The target is the acetyl-CoA carboxylase biotin carboxyl carrier protein from Streptomyces.

Target sequence: MVHRLTERAEVMSVSRELQVVASPVVGTFHAAPPQPNASPFVAVGQSVREGDTLCIVEAQGLMNEIPAERAGVIAERLVDHGAPVEYGQPLFTIK

Starting nanobody, numbered sequentially along the chain: EVQLVESGGGLVQPGGSLTLSCAASGFTSSDFVMAWYRQAPGKKRELVAGIARLGYTSYMDSVKGRFTISRDNAKNSVYLQMNSLRAEDTAVYYCAAKSYRGGYTEYWGQGTLVTVSS

This is the structural model for those sequences.
């Protein structure tokens, strides 16, 4: 009883909805710009602003930049560089 | 009113050059991935070149080294420099703008005809 109430109170008091950034298109995930020795667009723990580029999803040769929908801190990257992704597949979580 | 207006198409001899222009109005093209597509009669429309919002470019294999996409954000315009033109480059060329910011948006121009013939 107390454990469940404590867990629920903790969730409600510290709960923050994670922003899930999903792929809007079928393609190939790129964590970094298509340039030699490029660093990833973002790293776990990095702050981002609304509109900041998080990754590229390459579809039929076109490099589609995928932005953050709102400001936050990158919590996880869920896809490896070079991996195929499907429509709606989660790419990042942002807290 | 959103518009993409292509210009610069025409008749050119093999080995010649053309510069296509795409003037955008009604939106800020620098917020978009800009691309050139082409379609020859009886064929599927294909991506020729693209330029990302942050300036990264991509090209179809058959035009690499011959075509260059560029943008001029002050003029809200995108260009395709086409050099060493070949008969197989004959097509209607379309300018397109694509963005996933705030949901998917896609705009297209009406096209400009390029004919490579002696």

All complexes described here are computer models, and the binding outcomes drawn from them are predictions, not measurements.

## Trial 1: Arg101Leu

The starting nanobody is the first template. Its Arg101, in CDR3, rests against target Pro67. What does substitution with leucine do?

Result: Arg101Leu is predicted to strengthen binding and joins the template. Leucine touches target Gly51 and Glu69 as well as Pro67, while binder Tyr100 gains a hydrogen bond to target Asn64. An uncharged, nonpolar side chain probably suits the proline ring better.

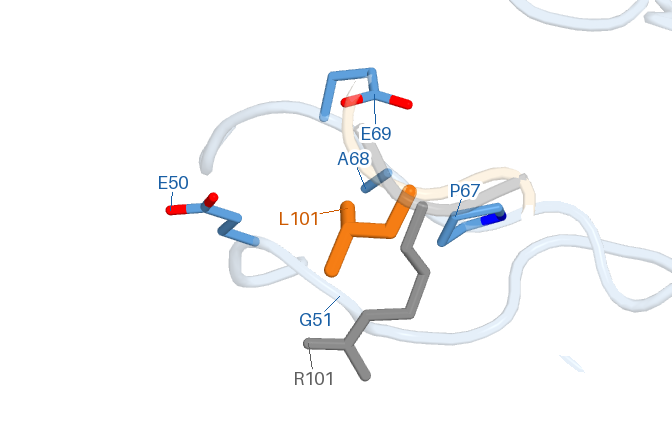
Arg101Leu, with the old side chain gray, the new one orange, and target residues including Gly51, Pro67 and Glu69 blue. Throughout, dashed lines are the polar contacts of just the one model drawn; only those that persist from model to model count as bonds in the text.

## Trial 2: Leu101Asp

Binder Leu101 now meets target Gly51, Pro67 and Glu69. How does aspartate compare?

Result: The predicted effect is negative, and no reliable binding pose emerges. Aspartate offers little nonpolar surface and may be repelled by target Glu69.

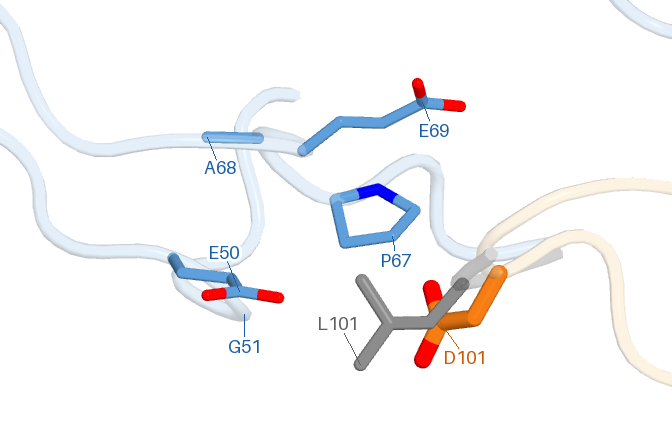
Leu101Asp beside target Gly51, Pro67 and Glu69.

## Trial 3: Val33Ala

In the binder's CDR1, Val33 contacts target Leu62. What follows from shortening it to alanine?

Result: This variant is a poorer predicted binder, and its placement is uncertain. Alanine may be too short for hydrophobic contact with the leucine.

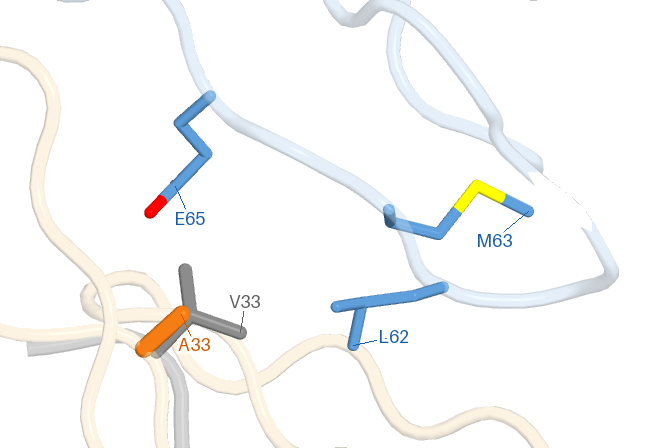
Val33Ala near target Leu62, Met63 and Glu65.

## Trial 4: Tyr56Phe

Binder Tyr56, in CDR2, lies against target Pro33, Pro34, Gln35 and Phe41. What happens with phenylalanine, which lacks the hydroxyl?

Result: Tyr56Phe brings a predicted gain and enters the template. The ring keeps target Pro34 and Phe41 and exchanges Pro33 and Gln35 for Ile56, Met63 and Glu65. Without a polar tip, it seems to settle more readily into this largely hydrophobic patch.

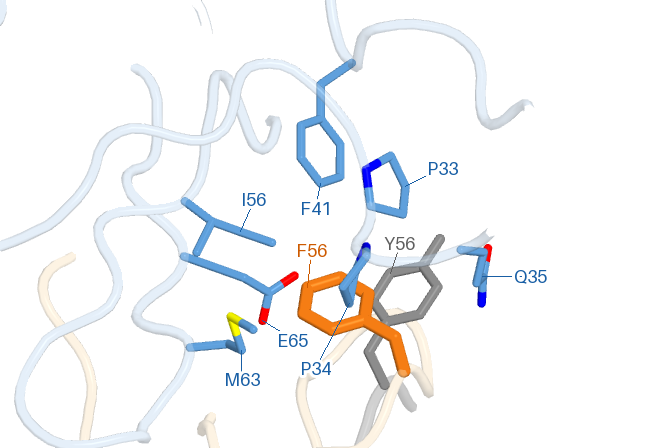
Tyr56Phe among target Pro34, Phe41, Ile56 and Met63.

## Trial 5: Ser58Lys

Ser58 of the binder's CDR2 hydrogen-bonds to the backbone of target Gly61. How does lysine fare there?

Result: Ser58Lys is predicted to weaken binding. Lysine forms a salt bridge with target Glu58, but the backbone bond disappears and neighboring contacts shift. A charge pair on a flexible side chain may not repay those changes.

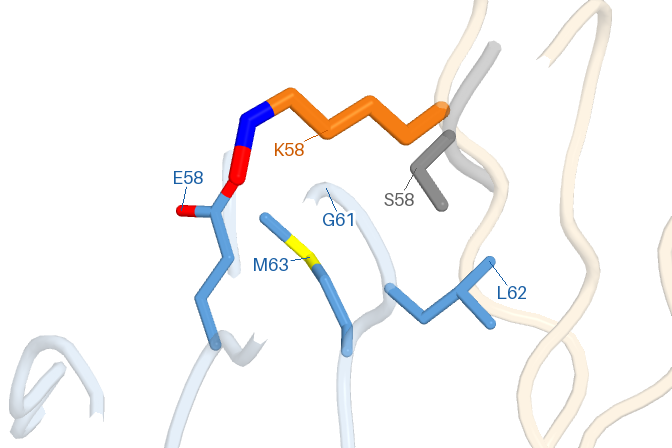
Ser58Lys with target Glu58 and Gly61.

## Trial 6: Val33Trp

The template retains Val33 against target Leu62. What if tryptophan takes its place?

Result: There is a large predicted loss, with no dependable pose. The bulky ring probably crowds the interface. Together with the alanine variant, this suggests that the space suits a side chain of about valine's size.

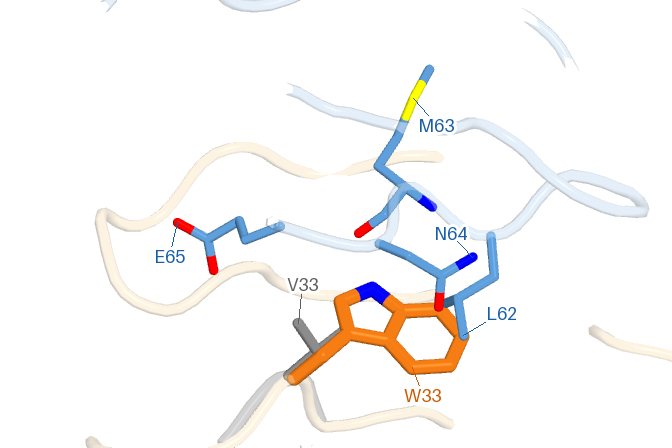
Val33Trp overlaid on the template's pose, near target Leu62 and Asn64.

## Trial 7: Leu101Arg

Binder Leu101 sits by target Pro67. With Phe56 now in the template, what does returning to arginine do?

Result: The variant is expected to be a weaker binder. Arginine touches only Pro67, and binder Gly102 loses a backbone hydrogen bond to target Glu69. The apparent preference for a nonpolar residue holds in both backgrounds.

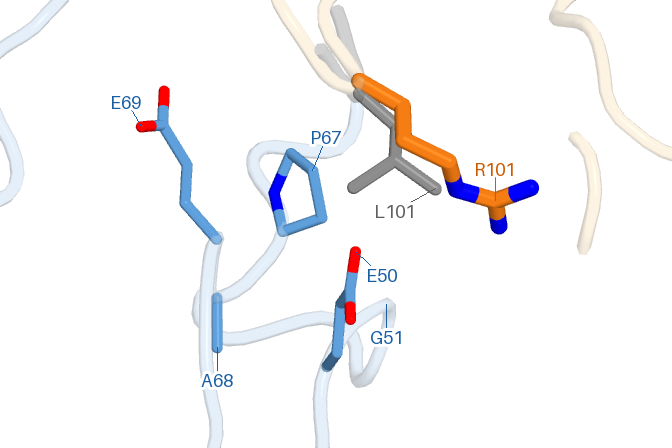
Leu101Arg beside target Pro67 and Glu69.

## Trial 8: Phe56Leu

Binder Phe56 contacts target Pro34, Phe41, Ile56, Met63 and Glu65. How does leucine, also hydrophobic, compare?

Result: Phe56Leu gives a predicted loss. Leucine reaches only Pro34 and Met63 on the target, suggesting that this patch needs the breadth of a ring as well as nonpolar character.

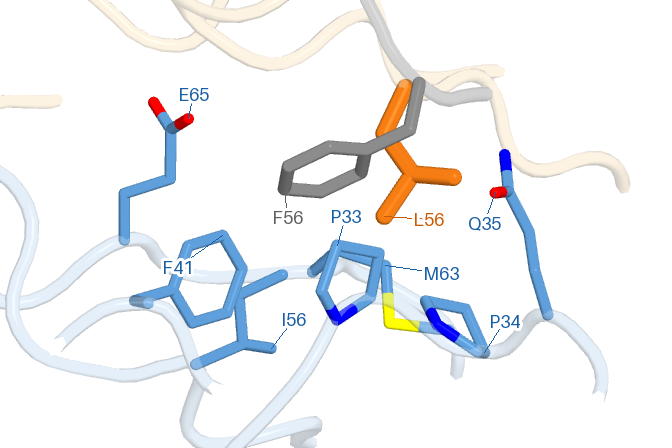
Phe56Leu among target Pro34, Phe41, Ile56 and Met63.

## Trial 9: Leu54Phe

Nearby in CDR2, binder Leu54 leans on target Phe41 and Thr53. What is the effect of phenylalanine here?

Result: The predicted effect is strongly negative. The new ring meets target Pro33, Phe41, Ile56 and Glu65, while binder Phe56 loses contact with Phe41, Ile56 and Glu65. The two binder rings appear to compete for the same surface.

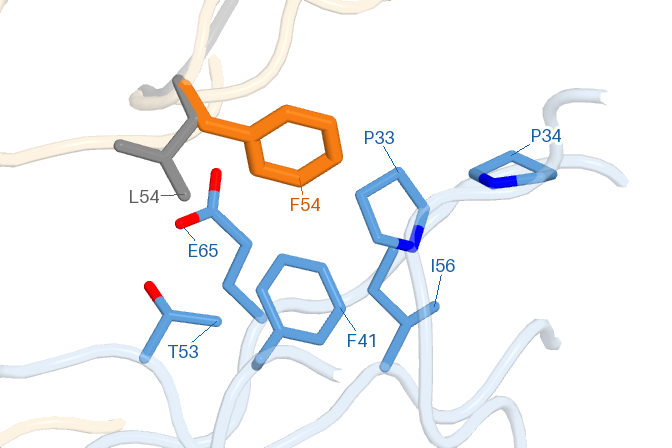
Leu54Phe with target Phe41, Thr53, Ile56 and Glu65.

## Trial 10: Ala52Ser

Binder Ala52, also in CDR2, touches target Glu65. What comes of adding a hydroxyl to make serine?

Result: Ala52Ser is predicted to strengthen binding greatly, and the template adopts it. Serine hydrogen-bonds to target Glu65 and contacts Met63, while binder Val33 gains target Asn64. Other contacts shift too, but a small donor paired with the glutamate is the likeliest explanation.

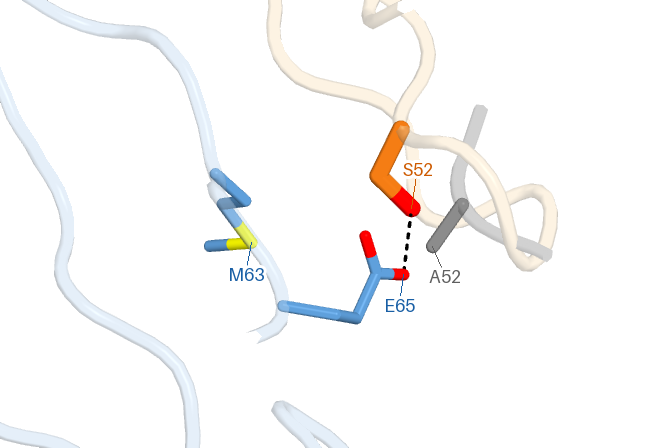
Ala52Ser beside target Met63 and Glu65.

## Trial 11: Tyr100Gly

In CDR3, binder Tyr100 covers target Pro24, Val25 and Asn64. What happens when it becomes glycine?

Result: The variant is a far poorer predicted binder. Glycine only grazes Pro24, and binder Leu101 loses target Pro67. The ring probably supplies contact surface and helps position its loop.

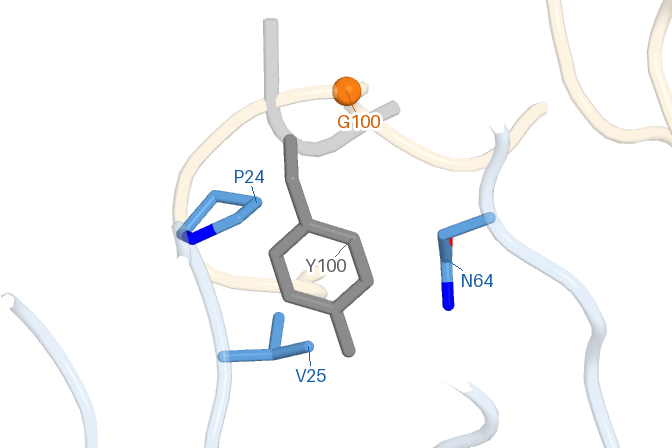
Tyr100Gly near target Pro24, Val25 and Asn64.

## Trial 12: Ser52Lys

Binder Ser52 touches target Met63 and hydrogen-bonds to Glu65. How does a positively charged lysine do?

Result: Binding is predicted to weaken sharply, and the complex cannot be modeled with confidence. Although its charge complements glutamate, lysine is probably too long for this space.

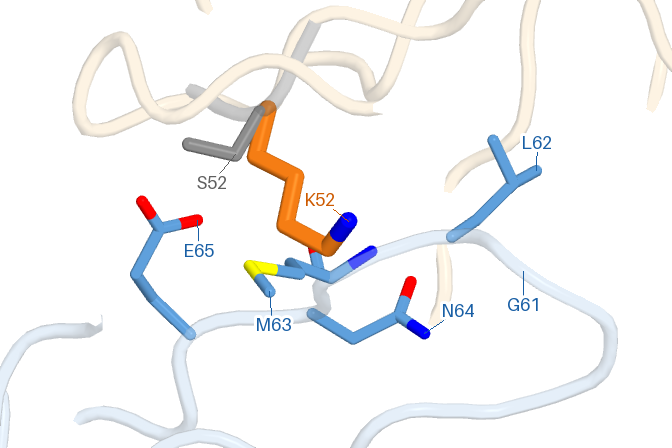
Ser52Lys overlaid on the template's pose, by target Met63 and Glu65.

## Trial 13: Gly50Arg

Gly50 of the binder's CDR2 makes only marginal contact with target Leu62. What does arginine do there?

Result: Gly50Arg produces a large predicted loss and no trustworthy pose. A long, charged side chain may have no room beside the leucine, though this substitution cannot separate size from charge.

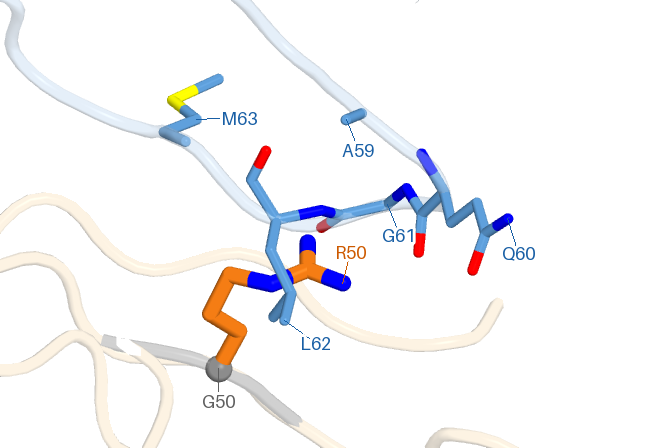
Gly50Arg overlaid on the template's pose, near target Gly61, Leu62 and Met63.

## Trial 14: Tyr100Glu

The template's Tyr100 spans target Pro24, Val25 and Asn64. How does glutamate compare?

Result: This variant is expected to be a much weaker binder. Of those partners, glutamate keeps only Val25. Its narrow, charged side chain seems ill suited to the nonpolar proline and valine.

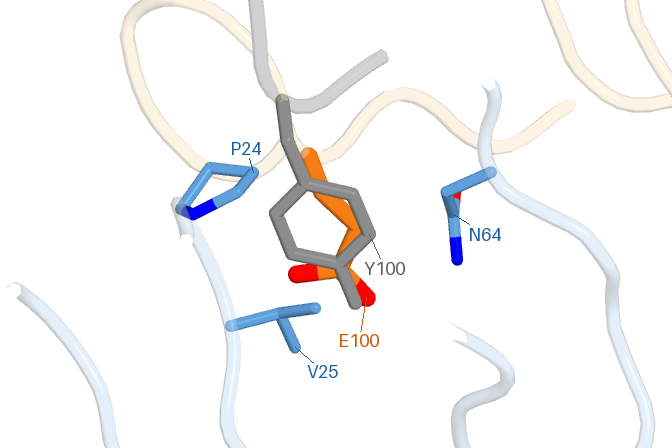
Tyr100Glu with target Pro24, Val25 and Asn64.

## Trial 15: Tyr100Trp

What if tryptophan replaces binder Tyr100 against the same target residues, Pro24, Val25 and Asn64?

Result: Predicted binding is essentially unchanged, so tyrosine stays. Tryptophan meets the same partners, suggesting that an aromatic face matters more than tyrosine's hydroxyl.

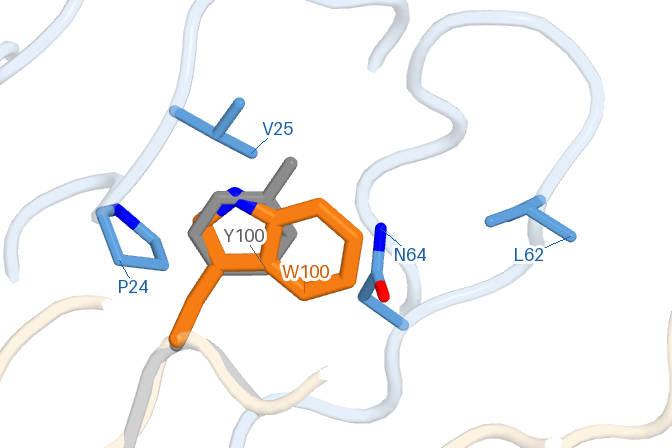
Tyr100Trp beside target Pro24, Val25 and Asn64.

## Trial 16: Lys98Leu

In the current template, Lys98 of CDR3 just brushes target Leu62. What does a leucine substitution do?

Result: The predicted effect is about neutral, and lysine is retained. The new side chain also only skims Leu62, so this position probably engages too little for the swap to matter.

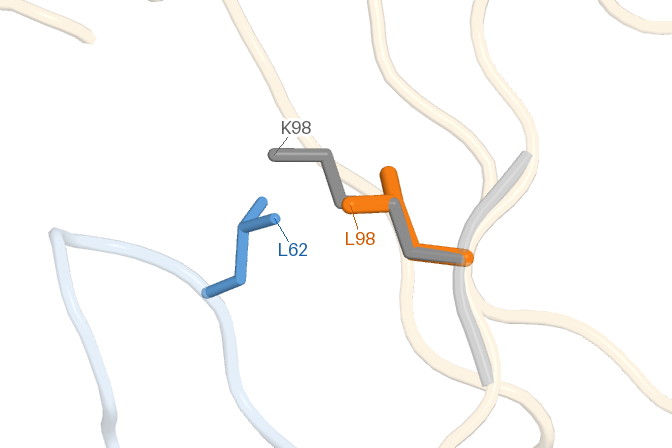
Lys98Leu near target Leu62.

## Trial 17: Ser52Gly

Binder Ser52 lies against target Met63 and bonds to Glu65. What follows from changing it to glycine?

Result: Ser52Gly is predicted to weaken binding greatly. Glycine scarcely reaches Glu65, and binder Val33 and Ala35 lose target Leu62. Binder Arg53 gains hydrogen bonds to target Thr53 and the Gly51 backbone, but these apparently cannot replace the serine's bond and the lost packing.

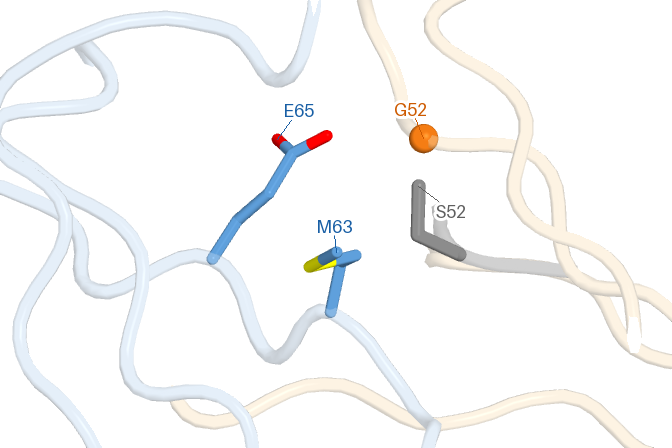
Ser52Gly beside target Met63 and Glu65.

## What the target wants

The best design of the series carries Ala52Ser, Tyr56Phe and Arg101Leu, and is expected to be a much stronger binder than the starting nanobody.

Final sequence: EVQLVESGGGLVQPGGSLTLSCAASGFTSSDFVMAWYRQAPGKKRELVAGISRLGFTSYMDSVKGRFTISRDNAKNSVYLQMNSLRAEDTAVYYCAAKSYLGGYTEYWGQGTLVTVSS

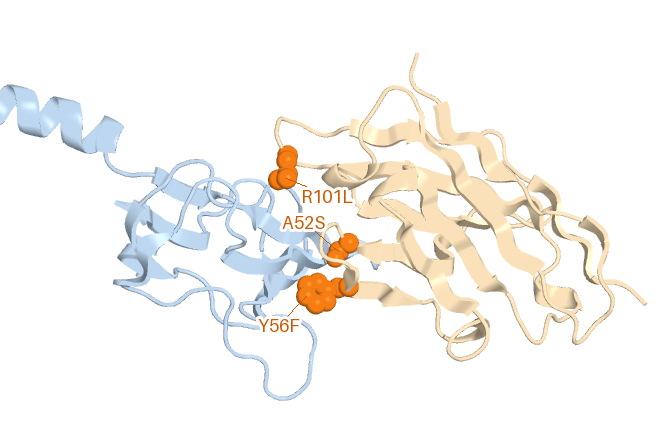
The final complex, with the target pale blue, the binder pale orange, and side chains that differ from the start as orange spheres.

The predictions favor a close fit along the target strand from Leu62 to Glu65. Binder position 52 does best with a small hydrogen-bond donor, serine, facing target Glu65, which also bonds to the backbone of binder Arg53 and Leu54. Binder Val33, Ala35 and framework Leu47 give target Leu62 nonpolar neighbors, and binder Ser58 bonds to the target backbone at Gly61.

Around this core, the predictions favor phenylalanine at binder position 56 against target Pro33, Pro34, Phe41 and Ile56, tyrosine or tryptophan at 100 against target Pro24, Val25 and Asn64, and leucine at 101 against target Pro67. Binder position 98 accepts lysine or leucine.

On the binder, they disfavor long, charged side chains at 50, 52 and 58, charge at 101, glycine at 52, shrinking or greatly enlarging Val33, a competing ring at 54, and removing the ring at 56 or 100.